The target is the addiction module antidote protein of Ferrovum myxofaciens: MKDRAHDEAMAEMFRDDPGYAIQLLNSILEDGDQSELLITLRQMTKAFGGVQTVAETAHLSTTQLYRTLSPEGNPVLSSLSAILKAMGLRLAVQSVQTPHAHA

The starting binder is a 126-residue nanobody: QVQLQESGGGLVAAGGSLRLSCAASGNIKGILVMGWYRQAPGKERELVASITISDSTNYADSVKGRFTISRDNAKNTVYLAMASLKPEDTAVYYCAAARRLPPGRRFPRPEDYNYWGQGTQVTVSS

The two are predicted to dock like this:
């Protein structure tokens, strides 16, 4: 119950500020753990079309989507890519820029 | 590391206006949230306003309608425009920056911020 309330509160924030949601996801990809990533993606599916719509577009059942995006989940690359694509996103590679920041 | 430098504080009569600036330097690329906090003597540091990298804003109830937070990405600077100042607004104002908020936290708390400025004094005389 409490986790669902937190997810809905975060989904509201992401609906109001989708640019923040995307930057948050990228920040987690830099130095977060897999549990953070999956929780954030779950919250984004609620914000960016709803769980049923994202699941259908990604060719997953809603049960599969929830299992994949659980804190204990371990999605294969194809599932992650499909979920992102269903939300209008894709994975991209950037170099590590520890010595020099992009100006 | 990120350095934050506030400016624009000072003494102003009640009803007056000030504009605070916070210039950020260093490795600022990963900063997703910035905000202004204030601390009056004997009180806890409290939120004044926050802004995300996508310009979503949040304000304390006590300053809504009087204060405006904004940012200038070209200058890596966040501003706090303060109008209709009251003696109760007297405090040290701190700029703060965070990489991201912890999961499940919609509104930032002081402990969520990774970087803080030295503060600038605002004094509102009656």

The site is mostly helical. Target Tyr20, Gln23 and Leu24 offer a packing surface, flanked by acidic residues: Glu12, Asp16 and Asp17 toward one end, Asp31 and Glu36 toward the other. All three binding loops of the nanobody (CDR1 to CDR3) reach it. Numbering is sequential along each chain, not an antibody scheme. All structures and binding effects here are predicted rather than measured.

Each variant is compared with the parent, the best design so far.

## Variant 1

The replacements are Ile53Trp, Ser56Met, Arg100Met and Leu101Ile. In the parent, Ile53 lies against target Gln23, Ser56 hydrogen-bonds to target Asp17, and the Leu101 backbone bonds to target Tyr20. Arg100 spans target Leu24, Ser27 and Ile28 and pairs with Asp31 and Glu36.

The predicted interaction loses much of its strength, and no reliable pose emerges. Removing the arginine's charge is a plausible cause, though it is not isolated.

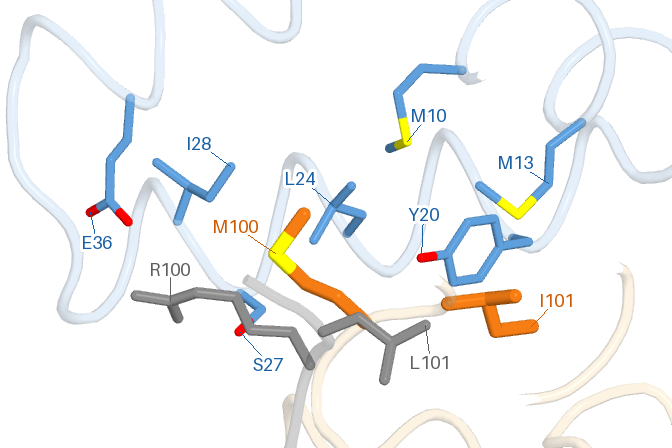
Arg100Met and Leu101Ile near target Tyr20, Leu24 and Glu36, with old side chains gray, new ones orange and target residues blue. The close-ups each come from a single predicted structure, whose polar contacts are dashed; some don't hold up in repeat predictions, and the text doesn't count them.

## Variant 2

This variant combines Val33Ile, Ser54Gly, Leu101Thr and Gly104Asn. Val33 and Leu101 contact target Tyr20, Ser54 hydrogen-bonds to target Asp17 and the Tyr20 backbone, and Gly104 grazes target His6 and Met10.

Modeling suggests that the binder gains affinity, and all four replacements carry forward. The bonds from positions 54 and 101 disappear, but binder Pro103 now meets target Glu36 and bonds through its backbone to Gln43. CDR3 may sit better, though no single replacement can be credited.

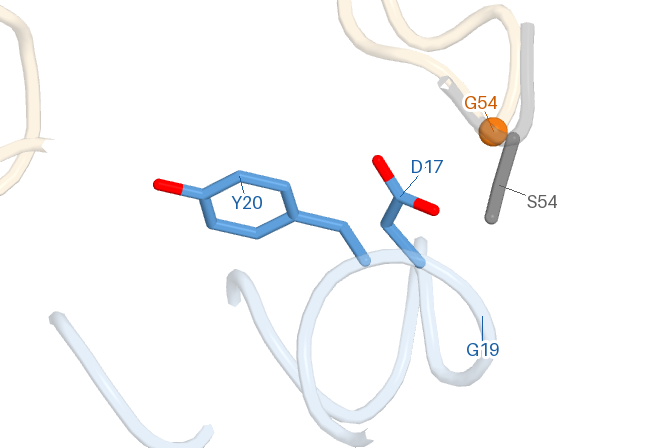
Ser54Gly beside target Asp17, Gly19 and Tyr20.

## Variant 3

Leu32Met, Gly54Ser, Ser56Gly and Asn104Lys come together. Leu32 rests on target Tyr20, Gln23 and Leu24, and Ser56 bonds to target Asp17. Gly54 and Asn104 only brush target Asp17 and His6, respectively.

Swapping these in is predicted to leave a far weaker binder, with no dependable pose. Disturbing both the CDR1 packing and the Asp17 bond may be responsible.

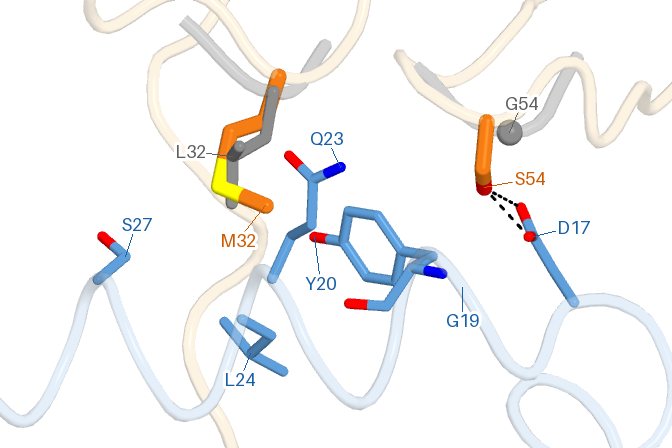
Leu32Met and Gly54Ser with target Asp17, Tyr20, Gln23 and Leu24.

## Variant 4

Thr52Lys replaces a CDR2 residue that hydrogen-bonds to target Asp17 and leans on Tyr20.

Following this replacement, the binder is expected to bind more tightly, and it becomes the parent. Lys52 keeps the packing but not the bond, and binder Leu32 leaves target Leu24. Binder Ile53 gains packing and Thr101 a backbone bond with target Tyr20, while Asn104 bonds to target Gln43. These contacts, perhaps helped by positive charge near an acidic patch, likely outweigh the losses.

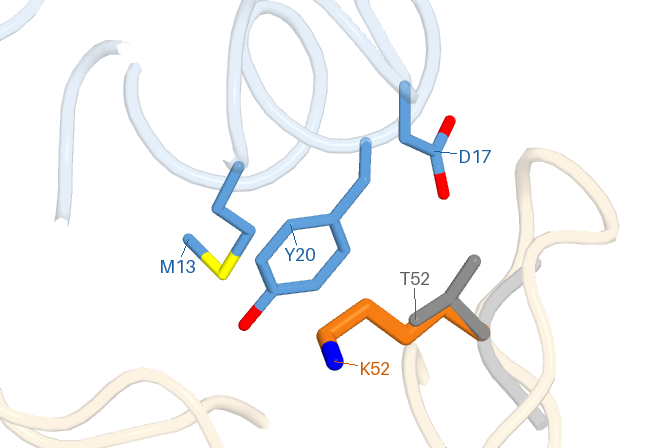
Thr52Lys with target Met13, Asp17 and Tyr20.

## Variant 5

Leu32Asn accompanies three reversions: Lys52Thr, Gly54Ser and Asn104Gly. Leu32 and Lys52 lie against target Tyr20, Gly54 skims it, and Asn104 bonds to target His6 and Gln43.

The prediction flags a possible large affinity loss. The binder cannot be placed with confidence, but a polar residue at 32 and no side chain at 104 plausibly strip away useful contacts.

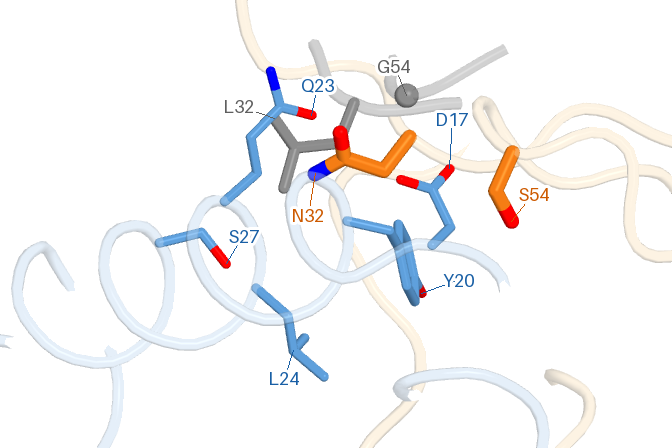
Leu32Asn and Gly54Ser near target Asp17, Tyr20 and Gln23.

## Variant 6

The replacements are Asn27Gln, Lys52Ser, Gly54Ser and Arg105Asn. Lys52 sits against target Tyr20, whereas Asn27, Gly54 and Arg105 hardly reach target Pro99, Asp17 and Met10, respectively.

With these changes, the modeled hold on the target loosens sharply. No trustworthy pose results, and the mostly faint original contacts do not explain so large a loss.

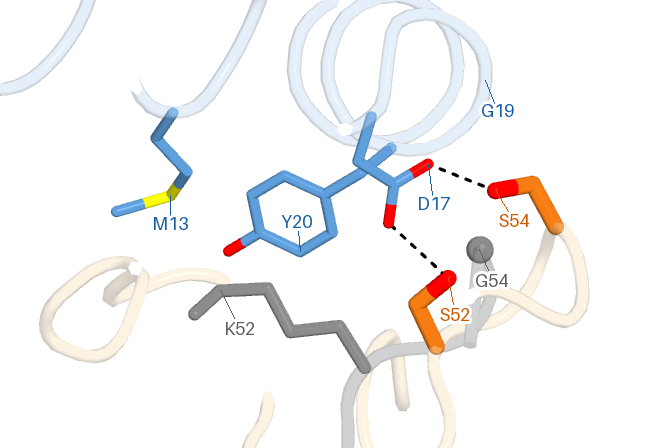
Gly54Ser and Lys52Ser near target Met13, Asp17 and Tyr20.

## Variant 7

Pro110Glu alters a CDR3 residue with no lasting target contact.

The computed interaction keeps about the strength of the parent, which stays in place. Glu110 also makes no lasting contact, probably explaining the tolerance, although binder Thr101 gains packing against target Tyr20.

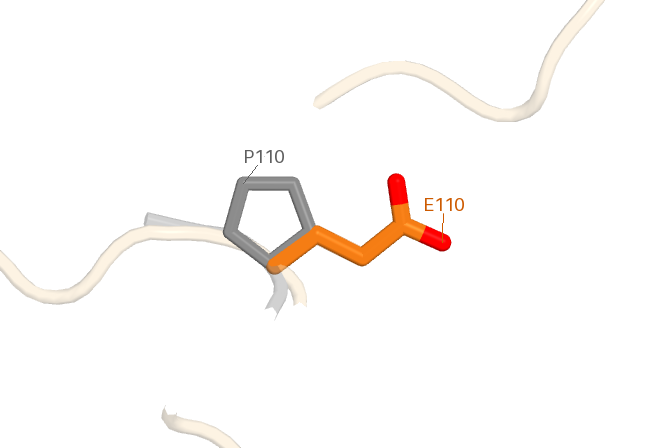
Pro110Glu, with no target residue near enough to draw.

## Variant 8

This variant combines Lys52Thr, Ser56Gln, Arg99Lys and Arg100Leu. Lys52 contacts target Tyr20 and Ser56 bonds to target Asp17. Both arginines pair with target Asp31, and Arg100 also engages target Ser27 and Glu36.

Modeling suggests that the binder loses a great deal of affinity, and its placement is uncertain. Leucine cannot reproduce the salt bridges or side-chain hydrogen bonds of Arg100, which may contribute.

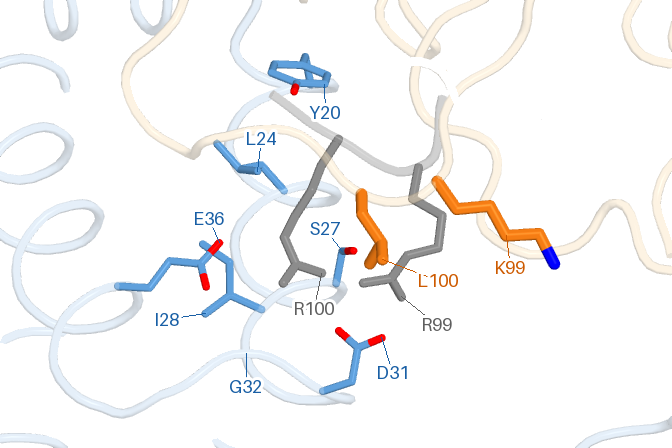
Arg100Leu and Arg99Lys, overlaid on the parent's pose, near target Ser27, Asp31 and Glu36.

## Variant 9

Ser56His replaces the CDR2 serine that nestles against target Asp17 and hydrogen-bonds to it.

Swapping in histidine leaves a weaker predicted binder. His56 still touches Asp17 but makes no bond. Despite some new contacts elsewhere, target Tyr20 loses its packing with binder Ile33 and its bonds to Thr101. The ring probably fits this spot less well than a small hydroxyl.

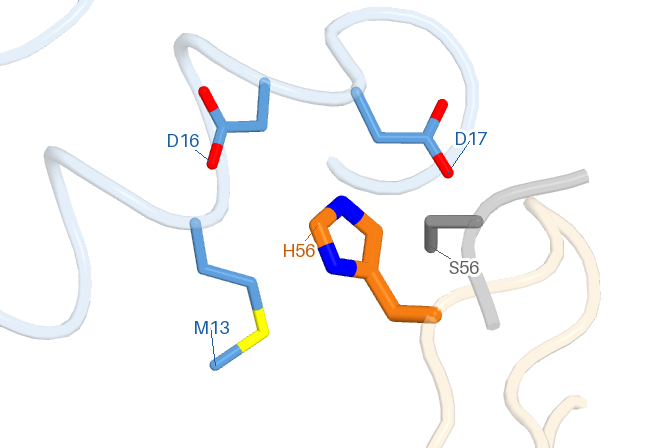
Ser56His beside target Met13, Asp16 and Asp17.

## Variant 10

Arg99Lys changes a CDR3 residue that forms a salt bridge with target Asp31.

Following the replacement, the binder is expected to bind about as tightly as the parent, which is retained. Lys99 makes the same bridge, suggesting that either positive side chain serves.

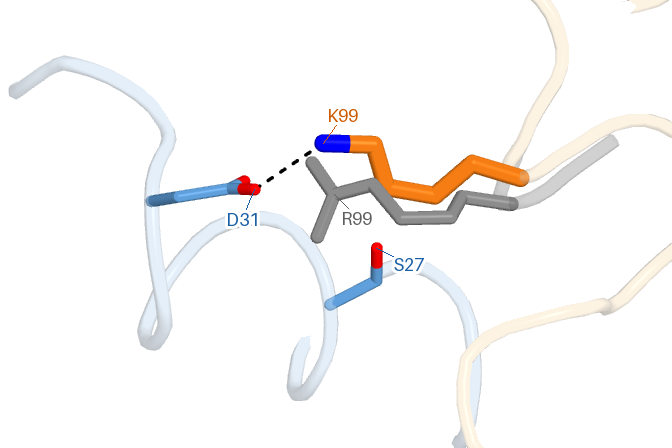
Arg99Lys with target Ser27 and Asp31.

## Variant 11

Asn27Asp, Leu32Pro, Ser56Pro and Arg100Tyr come together. Asn27 scarcely meets the target, but Leu32 contacts target Tyr20 and Gln23, Ser56 bonds to target Asp17, and Arg100 bridges to target Asp31 and Glu36.

The computed result flags a possible steep drop in affinity, with no reliable pose. The prolines may distort their loops, and tyrosine offers the acids no countercharge.

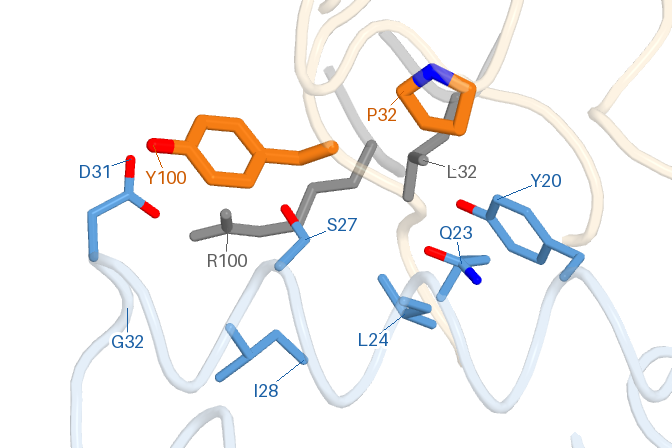
Arg100Tyr and Leu32Pro, overlaid on the parent's pose, near target Tyr20, Gln23 and Asp31.

## Variant 12

The replacements are Asp55Gly, Arg99Tyr, Arg100Phe and Arg106Tyr. Asp55 grazes target Asp17, Arg99 and Arg100 pair with target Asp31, and Arg106 lies across target Ala9 and Met13.

With this set, the predicted hold loosens greatly and the pose is unresolved. Trading three positive charges for aromatic rings likely suits this acidic surface poorly.

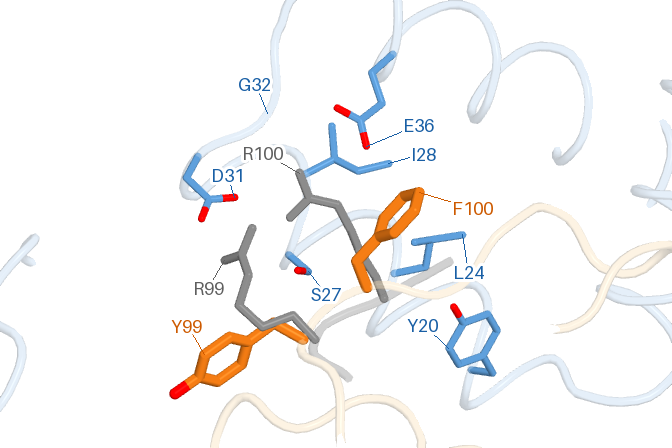
Arg100Phe and Arg99Tyr, overlaid on the parent's pose, near target Leu24, Asp31 and Glu36.

## Variant 13

Ser56Gly removes the side chain of the serine bonded to target Asp17.

The modeled interaction loses strength against the parent. Gly56 only brushes Asp17, binder Ile33 and Ile53 come off target Tyr20, and Asn104 loses its bond to target Gln43. The Asp17 bond appears to steady the wider interface.

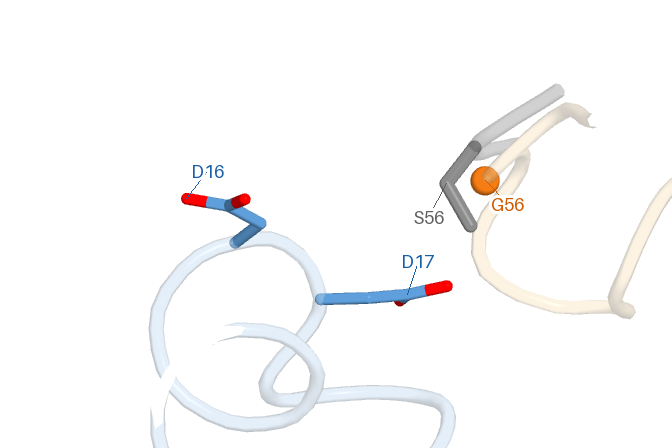
Ser56Gly beside target Asp16 and Asp17.

## Variant 14

Gly54Leu adds a side chain where CDR2 lightly touches target Asp17 and Tyr20.

Modeling suggests that the binder loses affinity. Leu54 reaches target Gly19, but binder Ile33 and Ile53 lose their packing with target Tyr20, as does Ser56 with target Asp17. The bulk may push neighboring residues out of place.

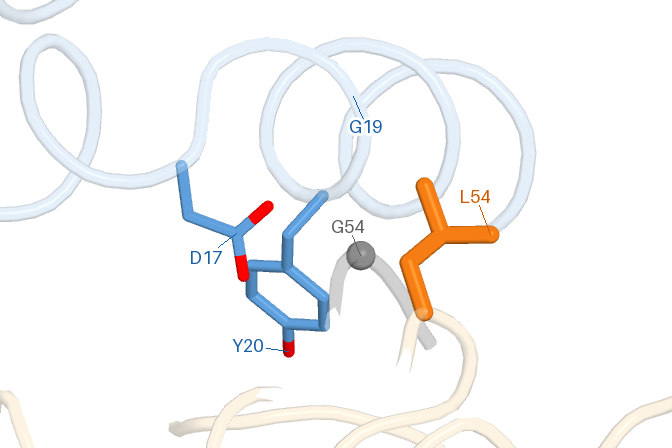
Gly54Leu with target Asp17, Gly19 and Tyr20.

## Variant 15

This variant combines Ile33Gln, Lys52Leu, Asp55Glu and Arg106Glu. Ile33 and Lys52 rest on target Tyr20, Asp55 skims target Asp17, and Arg106 covers target Ala9 and Met13.

Swapping these in is predicted to leave a much weaker binder. Leu52 keeps contact with Tyr20, but Gln33 does not, and Glu106 retains only Ala9. Binder Thr101 and Asn104 lose hydrogen bonds. Reduced packing and repulsion near target Glu12 could both contribute.

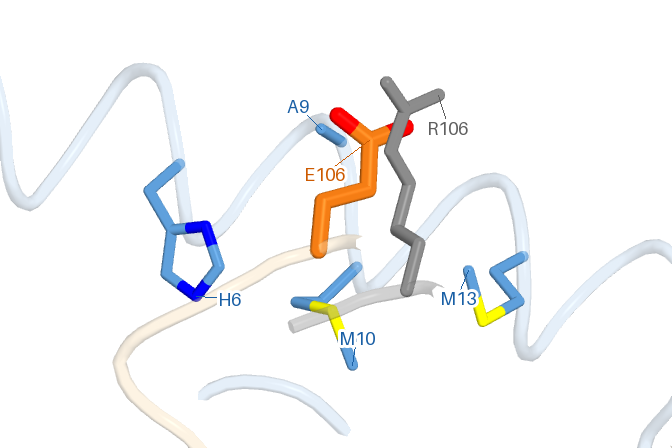
Arg106Glu near target His6, Ala9, Met10 and Met13.

## Variant 16

The replacements are Lys52Thr, Ser56Gly, Arg99Lys and Pro103Ile. The old residues contact target Tyr20, Asp17, Asp31 and Glu36, respectively.

Following these changes, the binder is expected to bind more tightly, and all four are kept. Ile103 settles against target Ile39, Lys99 preserves its salt bridge, and both Thr52 and the Gly56 backbone hydrogen-bond to target Asp17. That bonding may explain why glycine is tolerated here but not alone. The new hydrophobic contact may also help, though its effect is not isolated.

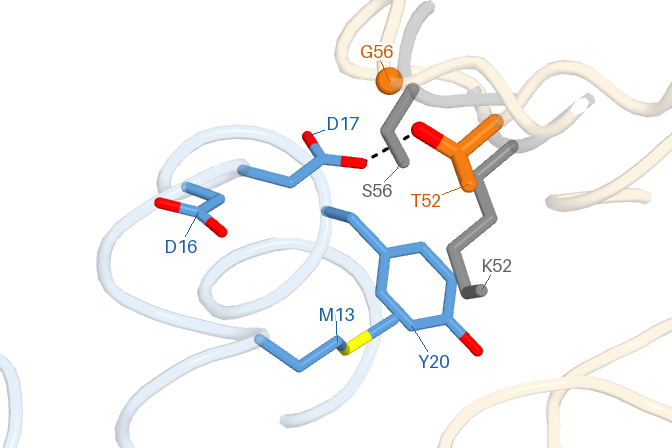
Lys52Thr and Ser56Gly with target Met13, Asp16, Asp17 and Tyr20.

## The resulting design

Variant 16 is the best overall, with far stronger predicted binding than the start: QVQLQESGGGLVAAGGSLRLSCAASGNIKGILIMGWYRQAPGKERELVASITIGDGTNYADSVKGRFTISRDNAKNTVYLAMASLKPEDTAVYYCAAAKRTPINRRFPRPEDYNYWGQGTQVTVSS

It carries Val33Ile, Ser54Gly, Ser56Gly, Arg99Lys, Leu101Thr, Pro103Ile and Gly104Asn, with position 52 back to threonine.

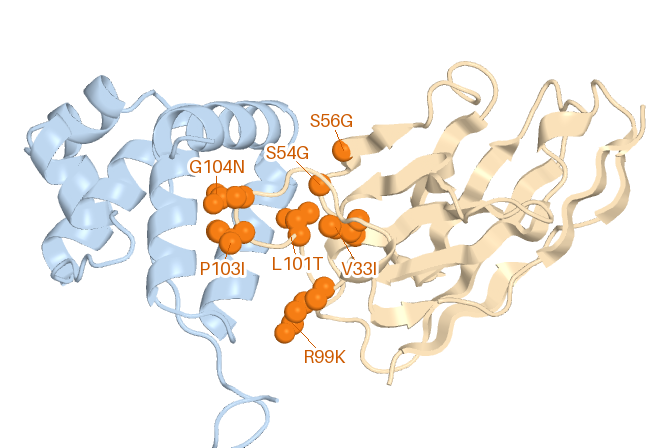
The final complex, with the target pale blue, the binder pale orange and side chains that differ from the start as orange spheres.

The predictions favor aliphatic side chains at binder positions 32, 33 and 53 around target Tyr20, with Thr101 hydrogen-bonding to it. They also favor a compact CDR2 that bonds to target Asp17: glycine at 54, and either Lys52 with Ser56 or, in the final context, Thr52 with Gly56.

In CDR3, position 99 takes arginine or lysine opposite target Asp31. Arg100 combines packing, hydrogen bonding and charge, and every variant lacking it fares far worse, though all carry other replacements. The favored design also sets Ile103 against target Ile39, Asn104 against target His6 and Gln43, and Arg106 against target Glu12 and Met13.

The predictions argue against bulk at 54 or 56 and against leaving target Asp17 unbonded. Less directly, they disfavor polar replacements at 32 and 33 and the removal of positive charge from CDR3.